Mutating a nanobody against a plant alpha crystallin/Hsp20 domain

The target was an alpha crystallin/Hsp20 domain from Brassicaceae, a fold characteristic of small heat shock proteins. Its site consisted of a short helical stretch with flanking strands and proline-rich loops.

Target sequence: MAYESKQLPDGKLYVRVDMPGVPSDNFTVSVTNGRVKVTGEAPAVGHDSSGRFYSGDVAMLSTPVDIPSHRIKTITKNGVTGLLIPPF

Starting nanobody (VHH): QVKLEESGGGLVQAGGSLRLSCAASGSISIIEYIGWFRQAPGKEREFVADIQSGSGRLYYADSVKGRFTIYRDNYKNTVYLQMNSLKPEDTAVYYCNALNRYTSDEYWGQGTQVTVSS

Predicted complex (target, then binder):
């Protein structure tokens, strides 16, 4: 799973995750003890034998904080999911 | 800008109740979420409860579900946290927090101490 992160000028953390085929409502984001984890499932299409499952730690915050998932802004476009994580 | 002021903390015995208040002022219309976090001594700040301003949807940490109730009074621009069946592990500084819907900036109050004795 390809990913990158950067701190924006306003202090927010932007994380970009490539999850081809994952619908915008079929992935989860969690921040526990500063660890940013993303999971997603792309359903099987056409002649696929099975769907695809993506999971991984994509960033570590400098402060070991828990952030409720409903507060993380997400935008999915063309198989790329952007996360916007507020500063703590 | 949004300013948040907490009140209602104090000392209470286990099994007791407290109600915290968070008075919000300033640019209230920009708030997407407003709610409560807490920090116990030697621990990281953790989520407690949240209200989504537009929908009114409520969110709770698992550790407080069924014991704490968050609600608001739109006339007073005030969010309340009713804390029932309090336990010593609820002892913490409770912070009000609001999230700006456009910038995702956060606004924090200065905190109010809640101490639950056995």
């Amino acid at each position: 799973m390809a990913y990158e992160s950067k701190q924006l000028p306003d202090g927010k953390l932007y994380v970009r995750v490539d999850m081809p085929g994952v619908p915008s409502d079929n992935f989860t984001v969690s921040v526990t003890n500063g660890r940013v984890k993303v999971t997603g499932e792309a359903p099987a299409v056409g002649h696929d034998s099975s769907g695809r499952f993506y999971s991984g730690d994509v960033a570590m915050l400098s402060t070991p904080v828990d952030i409720p998932s409903h507060r993380i802004k997400t935008i999915t476009k063309n198989g790329v999911t952007g996360l916007l994580i507020p500063p703590f | 800008q949004v300013k948040l002021e907490e009140s209602g903390g104090g000392l209470v015995q286990a099994g007791g109740s407290l109600r915290l208040s968070c008075a919000a002022s300033g640019s209230i219309s920009i708030i997407e979420y407003i709610g409560w976090f807490r920090q116990a001594p030697g621990k990281e700040r953790e989520f407690v409860a949240d209200i989504q301003s537009g929908s009114g949807r409520l969110y709770y940490a698992d550790s407080v579900k069924g014991r704490f109730t968050i609600y608001r009074d739109n006339y007073k621009n005030t969010v309340y946290l009713q804390m029932n069946s309090l336990k010593p592990e609820d002892t913490a500084v409770y912070y009000c927090n609001a999230l700006n819907r456009y910038t995702s900036d956060e606004y924090w109050g200065q905190g109010t101490q809640v101490t639950v004795s056995s």

Residues are numbered sequentially along each chain, without an antibody scheme. All structures and binding outcomes here were computed, not measured.

At the start, the nanobody's Y33, F47, D50 and Y59 surrounded the target's helical H70, while its D50, N97 and E106 made polar contacts with the neighboring R71. CDR3 also reached target K12, P86 and F88. Each mutant was made from, and compared with, the best design so far, called the template.

The first mutant combined Y102F and S104Y in CDR3. Y102 had no stable target contact, and S104 lay against target K12. Owing to the pair, the complex was predicted to strengthen, and this became the template. F102 remained uninvolved, but Y104 rested against target K12, R71, K73, L84 and P86 and hydrogen-bonded to the backbone of R71 and K73. Binder F37 lost contact with target P68. The ring probably covered surface that serine could not reach, though it was not tested alone.

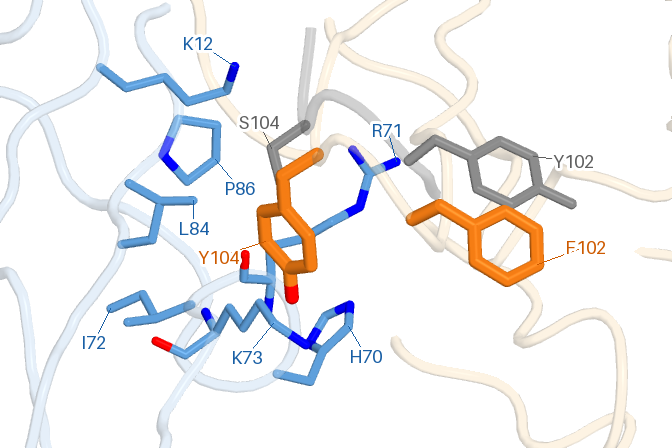
S104Y and Y102F with target K12, R71, K73, L84 and P86, showing old side chains in gray, new ones in orange and target residues in blue. Each close-up shows one of several predicted models, with close polar atoms joined by dashes; the description keeps to bonds found in a majority of the models.

T103N changed a CDR3 residue whose backbone hydrogen-bonded to target K12. Its predicted effect on binding was about neutral, and the template stayed. N103 kept the bond, which presumably needed no particular side chain.

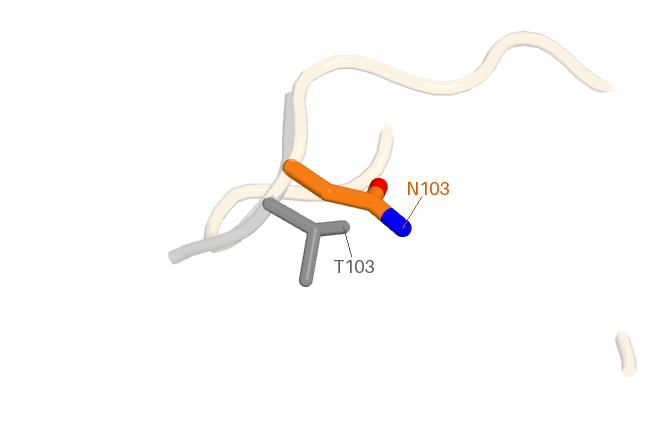
Close-up of T103N, with no target residue near enough to draw.

Y59L in CDR2 came with L99P in CDR3. Y59 had leaned on target H70, and L99 on R71. What the pair did to predicted binding was weaken it greatly. No reliable pose emerged. Losing the ring or stiffening CDR3 with proline could each have been responsible.

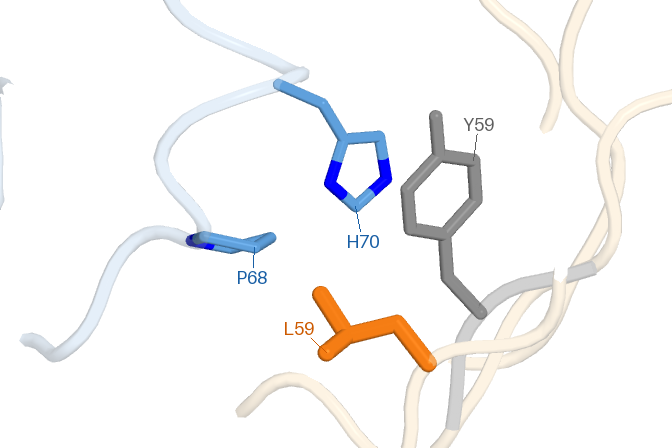
Y59L with target P68 and H70.

D105S removed a CDR3 charge that formed a salt bridge with target K12 but also lay near the acidic D10. It likely left complex formation about unaffected, and was not kept. S105 only grazed K12, so perhaps the lost attraction and the relieved repulsion cancelled.

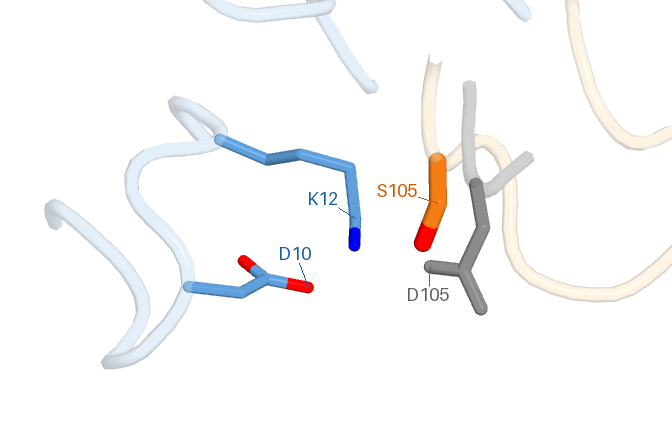
D105S with target D10 and K12.

I34Y in CDR1 was paired with D50E in CDR2. I34 hardly reached target R71, whereas D50 lay against H70, hydrogen-bonded to it and formed a salt bridge with R71. The bottom line was much poorer predicted binding, with no dependable pose. Glutamate may have placed the charge badly, or the bulky tyrosine may have disturbed the nanobody's fold.

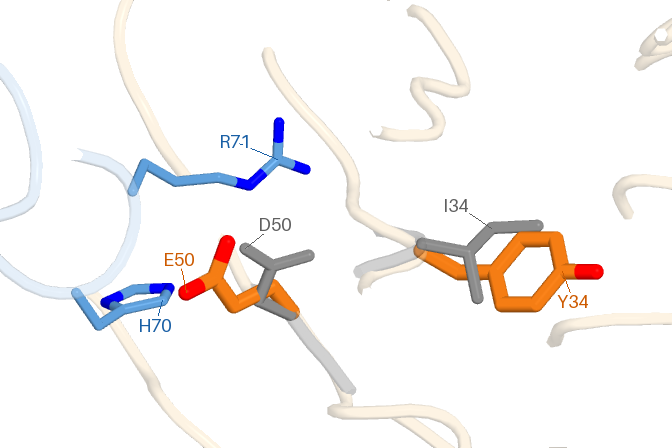
D50E and I34Y overlaid on the template's pose, with target H70 and R71.

E106Q neutralized a CDR3 residue that formed a salt bridge with target R71 and lay against P86 and F88. Owing to this mutation, the modelled complex strengthened, and it became the template. Q106 stayed against P86 and hydrogen-bonded to the backbone of target P87. An amide can donate a hydrogen bond where a carboxylate cannot, and may have better suited this nonpolar loop.

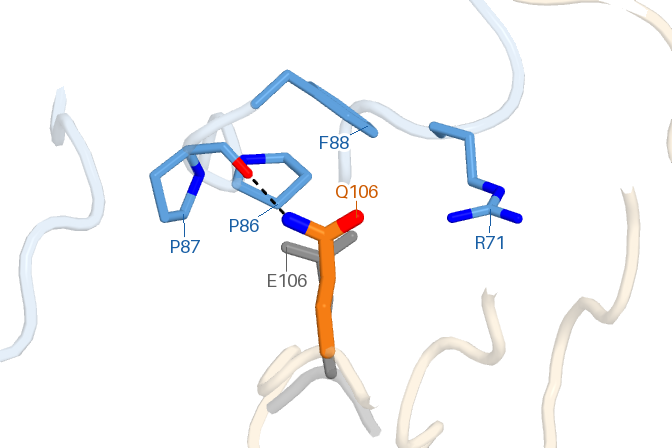
E106Q with target R71, P86, P87 and F88.

S29D and Y33L in CDR1 were combined with L99E. S29 made no lasting contact, Y33 lay against target H70 and R71 and hydrogen-bonded to the H70 backbone, and L99 touched R71 and P86. The predicted effect on binding was an improvement, and all three were carried forward. D29 stayed out of contact, L33 kept the packing without the hydrogen bond, and E99 formed salt bridges with target R71 and K73. Binder Y104 lost contact with target K12, and Q106 lost its bond to P87. An acid facing a basic patch was a plausible explanation, but no mutation was isolated.

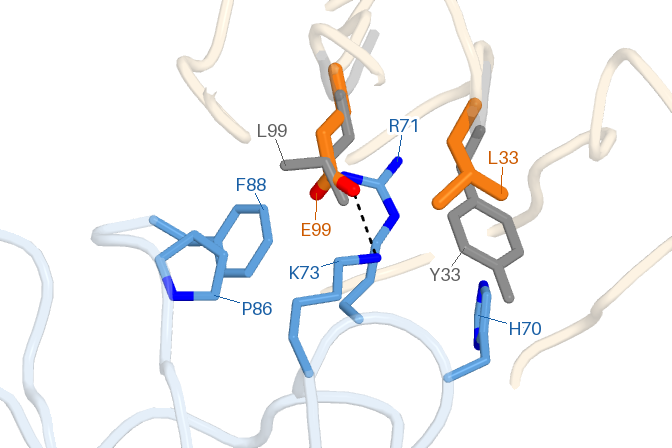
Y33L and L99E with target H70, R71, K73, P86 and F88.

D50P and Y104F altered the acid that held target H70 and R71 and the tyrosine that now rested on K73 and L84. What they did to computed binding was weaken it sharply. No convincing pose was found. Proline could replace none of the aspartate's polar bonds, so the result said little about the tyrosine's hydroxyl.

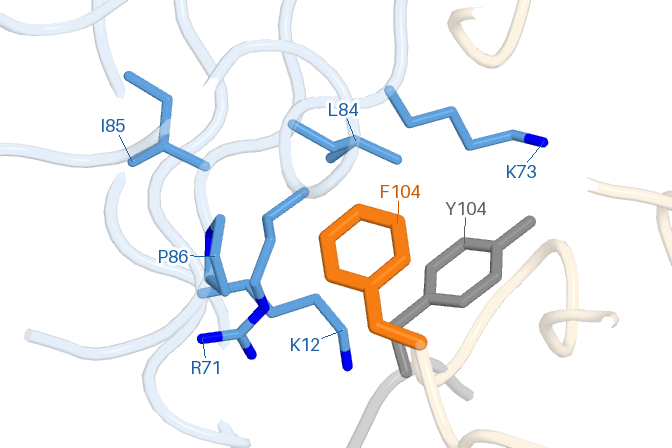
Y104F with target K12, R71, K73, L84 and P86.

E99L, T103N and Y104S were made together. E99 had paired with target R71 and K73, T103 by now only brushed K12, and Y104 covered K73 and L84. The trio likely disfavored complex formation, by a wide margin, and gave no trustworthy pose. Since T103N had been harmless in an earlier template, suspicion fell on losing the acid and the ring.

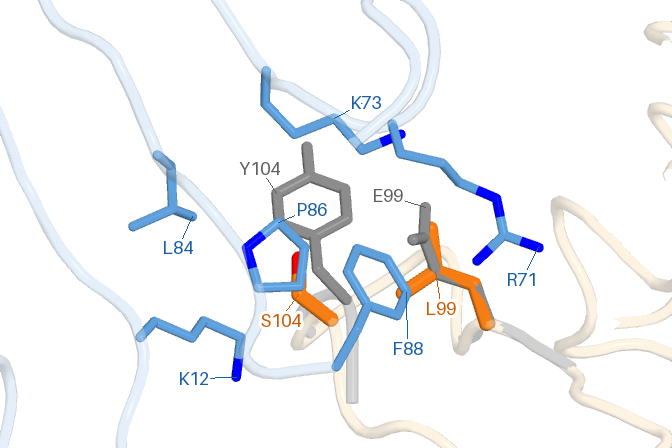
Y104S and E99L overlaid on the template's pose, with target R71, K73 and L84.

Y59L was then tried alone, replacing the ring against target H70. The bottom line was far poorer predicted binding, and the nanobody could not be placed reliably. A flat aromatic face probably supported the histidine in a way that branched leucine could not. This mutation could by itself have explained the earlier result with L99P.

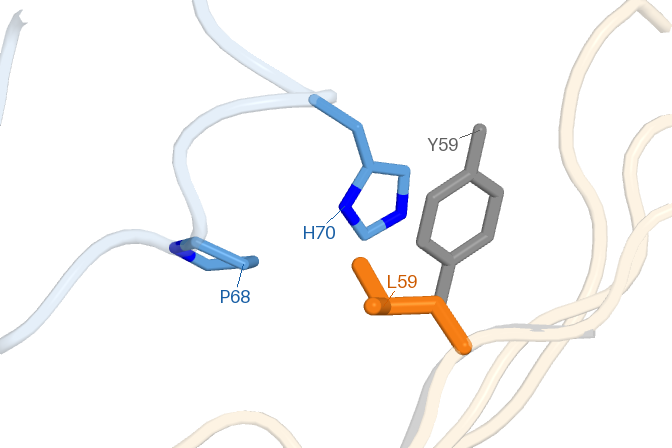
Y59L overlaid on the template's pose, with target P68 and H70.

T103K, Y104W and D105K changed consecutive CDR3 residues that had, respectively, grazed target K12, covered K73 and L84, and paired with K12 near D10. Owing to these mutations, the predicted complex weakened greatly. W104 spread over target K12, R71, I72, K73, L84 and P86, but K103 scarcely touched K12 and K105 had no stable partner. Binder E99 lost its bridge to target K73, Q106 left P86, E44 left V65, and E46 came near the like-charged D66. Adding lysines beside a basic surface may have outweighed the wider packing.

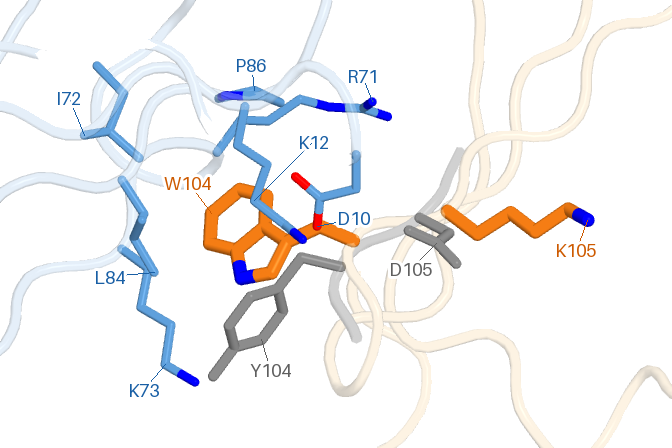
Y104W and D105K with target D10, K12, R71, K73, L84 and P86.

L33V and D50P changed two residues that both contacted target H70 and R71. Their predicted effect on binding was a large reduction, with no credible pose. Loss of the aspartate again offered an explanation, leaving the cost of the shorter valine unknown.

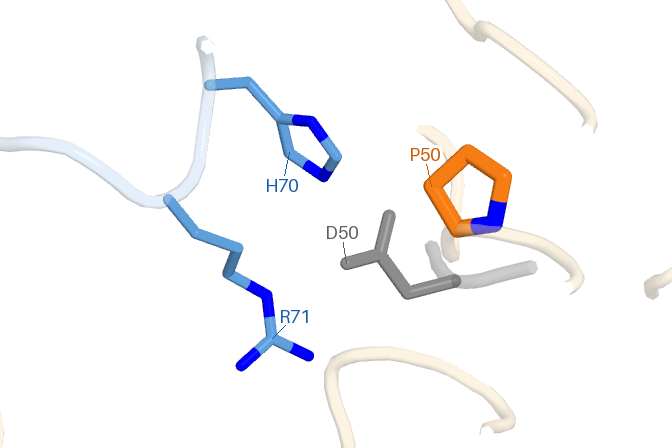
D50P overlaid on the template's pose, with target H70 and R71.

Y59S swapped the ring against target H70 for a small polar side chain. What it did to modelled binding was weaken it severely, and no pose was dependable. Serine had a hydroxyl and leucine was hydrophobic, yet neither sufficed, which pointed to tyrosine's size and shape.

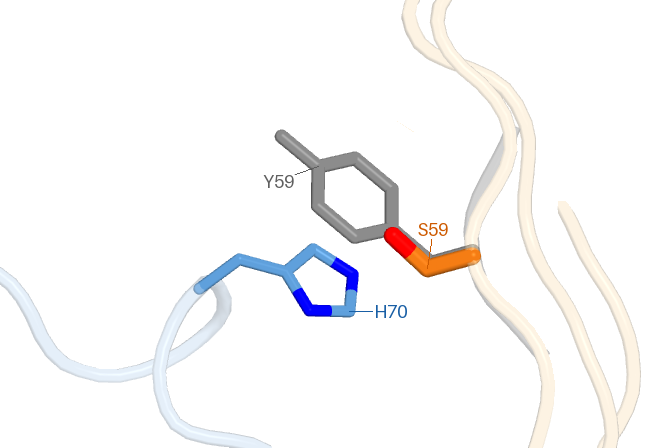
Y59S overlaid on the template's pose, with target H70.

L33W, D50P and Y59D replaced three neighbors of target H70, the first two of which also touched R71. Together they likely disfavored complex formation strongly, and the pose was uncertain. With both the aspartate at 50 and the ring at 59 gone, tryptophan could not be judged separately.

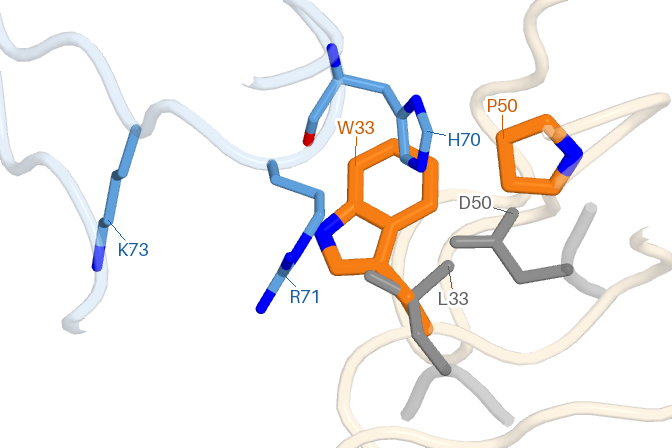
L33W and D50P with target H70, R71 and K73.

D50Q, made alone, put a longer, neutral amide in place of the acid bonded to target H70 and R71. The bottom line was much poorer predicted binding, without a reliable pose. Unlike position 106, this one seemed to need its charge, its short reach or both, consistent with the glutamate and proline mutants.

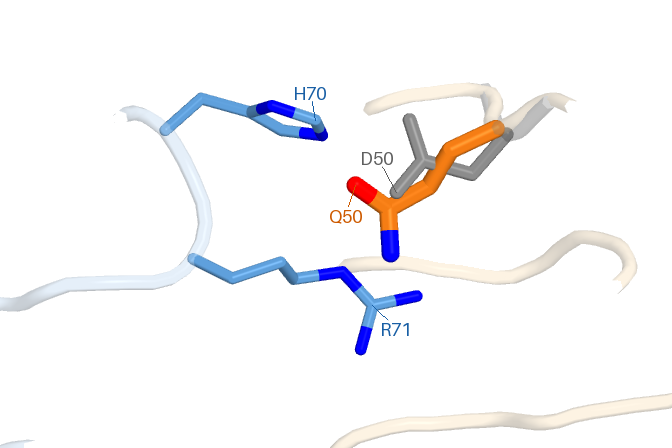
D50Q overlaid on the template's pose, with target H70 and R71.

E99L and Y104S, now without T103N, removed the salt bridges to target R71 and K73 and the ring over K73 and L84. Owing to the pair, the computed complex weakened greatly. L99 only skimmed R71, and S104 lay against target K12. Binder Q106 regained its bond to the target's P87 backbone but lost contact with P86 and a hydrogen bond it had made to R71. Both mutations restored starting residues and probably left K73 poorly engaged, though their shares could not be separated.

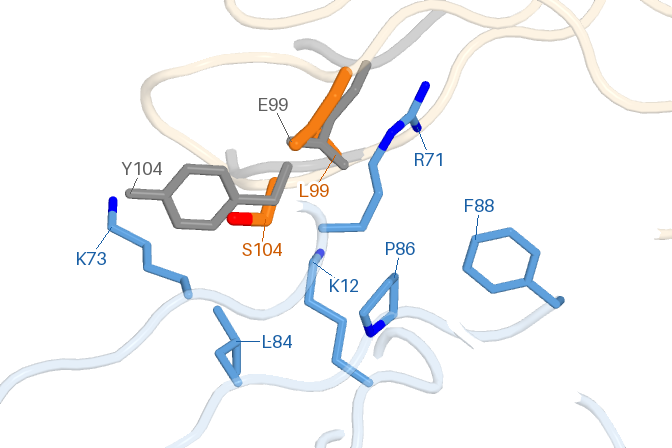
Y104S and E99L with target K12, R71, K73, L84 and P86.

L33I and D50G again changed the pair contacting target H70 and R71. The predicted effect on binding was a steep reduction, and no well-supported pose appeared. Glycine had no side chain to offer either partner, which probably masked any effect of isoleucine.

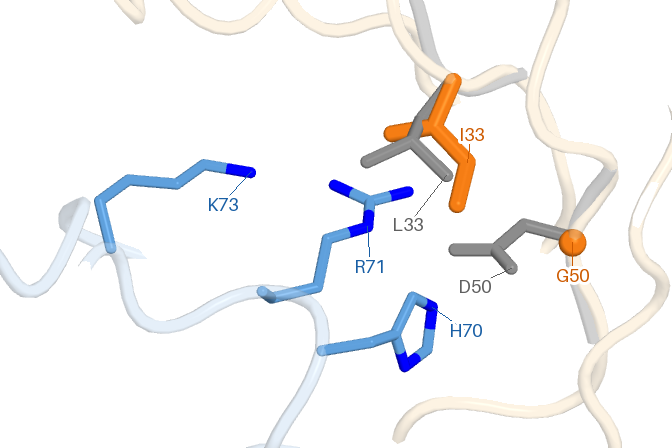
L33I and D50G overlaid on the template's pose, with target H70, R71 and K73.

Y59W, E99G and T103V altered the ring on target H70, the acid paired with R71 and K73, and a residue just brushing K12. What they did to predicted binding was weaken it greatly, leaving no reliable pose. Tryptophan may have been too large, but losing the acid or loosening CDR3 with glycine could equally have been the cause.

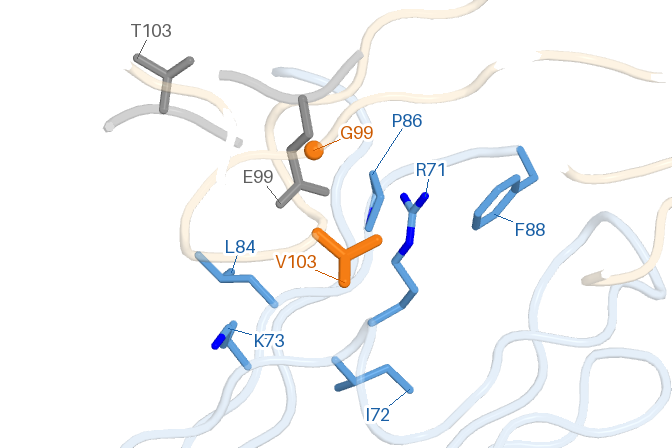
E99G and T103V with target R71, K73, L84, P86 and F88.

The best design overall carried S29D, Y33L, L99E, Y102F, S104Y and E106Q. It was predicted to bind far better than the start, with moderate confidence in its interface.

Final nanobody: QVKLEESGGGLVQAGGSLRLSCAASGSIDIIELIGWFRQAPGKEREFVADIQSGSGRLYYADSVKGRFTIYRDNYKNTVYLQMNSLKPEDTAVYYCNAENRFTYDQYWGQGTQVTVSS

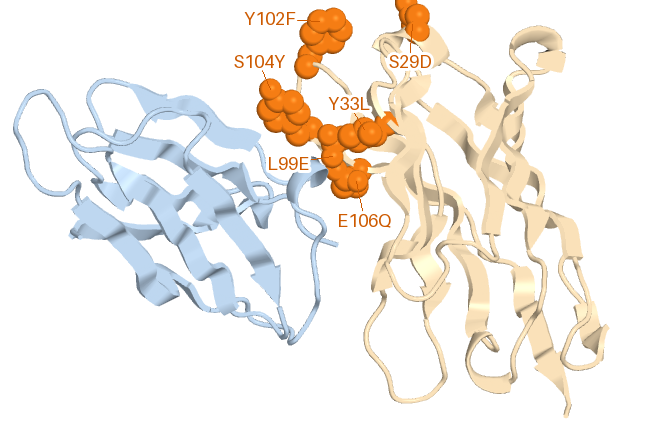
The final complex, with the target in pale blue, the nanobody in pale orange and side chains that differ from the start as orange spheres.

The predictions favored a binder built around target H70 and R71. The clearest preferences were for the short acid D50, bonded to both, and the aromatic Y59 against H70. L33 added hydrophobic packing and N97 a hydrogen bond to R71, while framework F37, E44, F47 and W108, never varied, contacted the helix and nearby loops. In CDR3, the predictions favored an acid at 99 facing target R71 and K73 together with tyrosine at 104 over K73 and L84, and a neutral amide at 106 beside P86 and F88. Positions 103 and 105 each tolerated a neutral polar replacement in an earlier template. The changes to avoid, on these predictions, were replacing D50, shrinking Y59, giving up E99 and Y104 together, and, less certainly, adding positive charge to CDR3 beside this basic surface.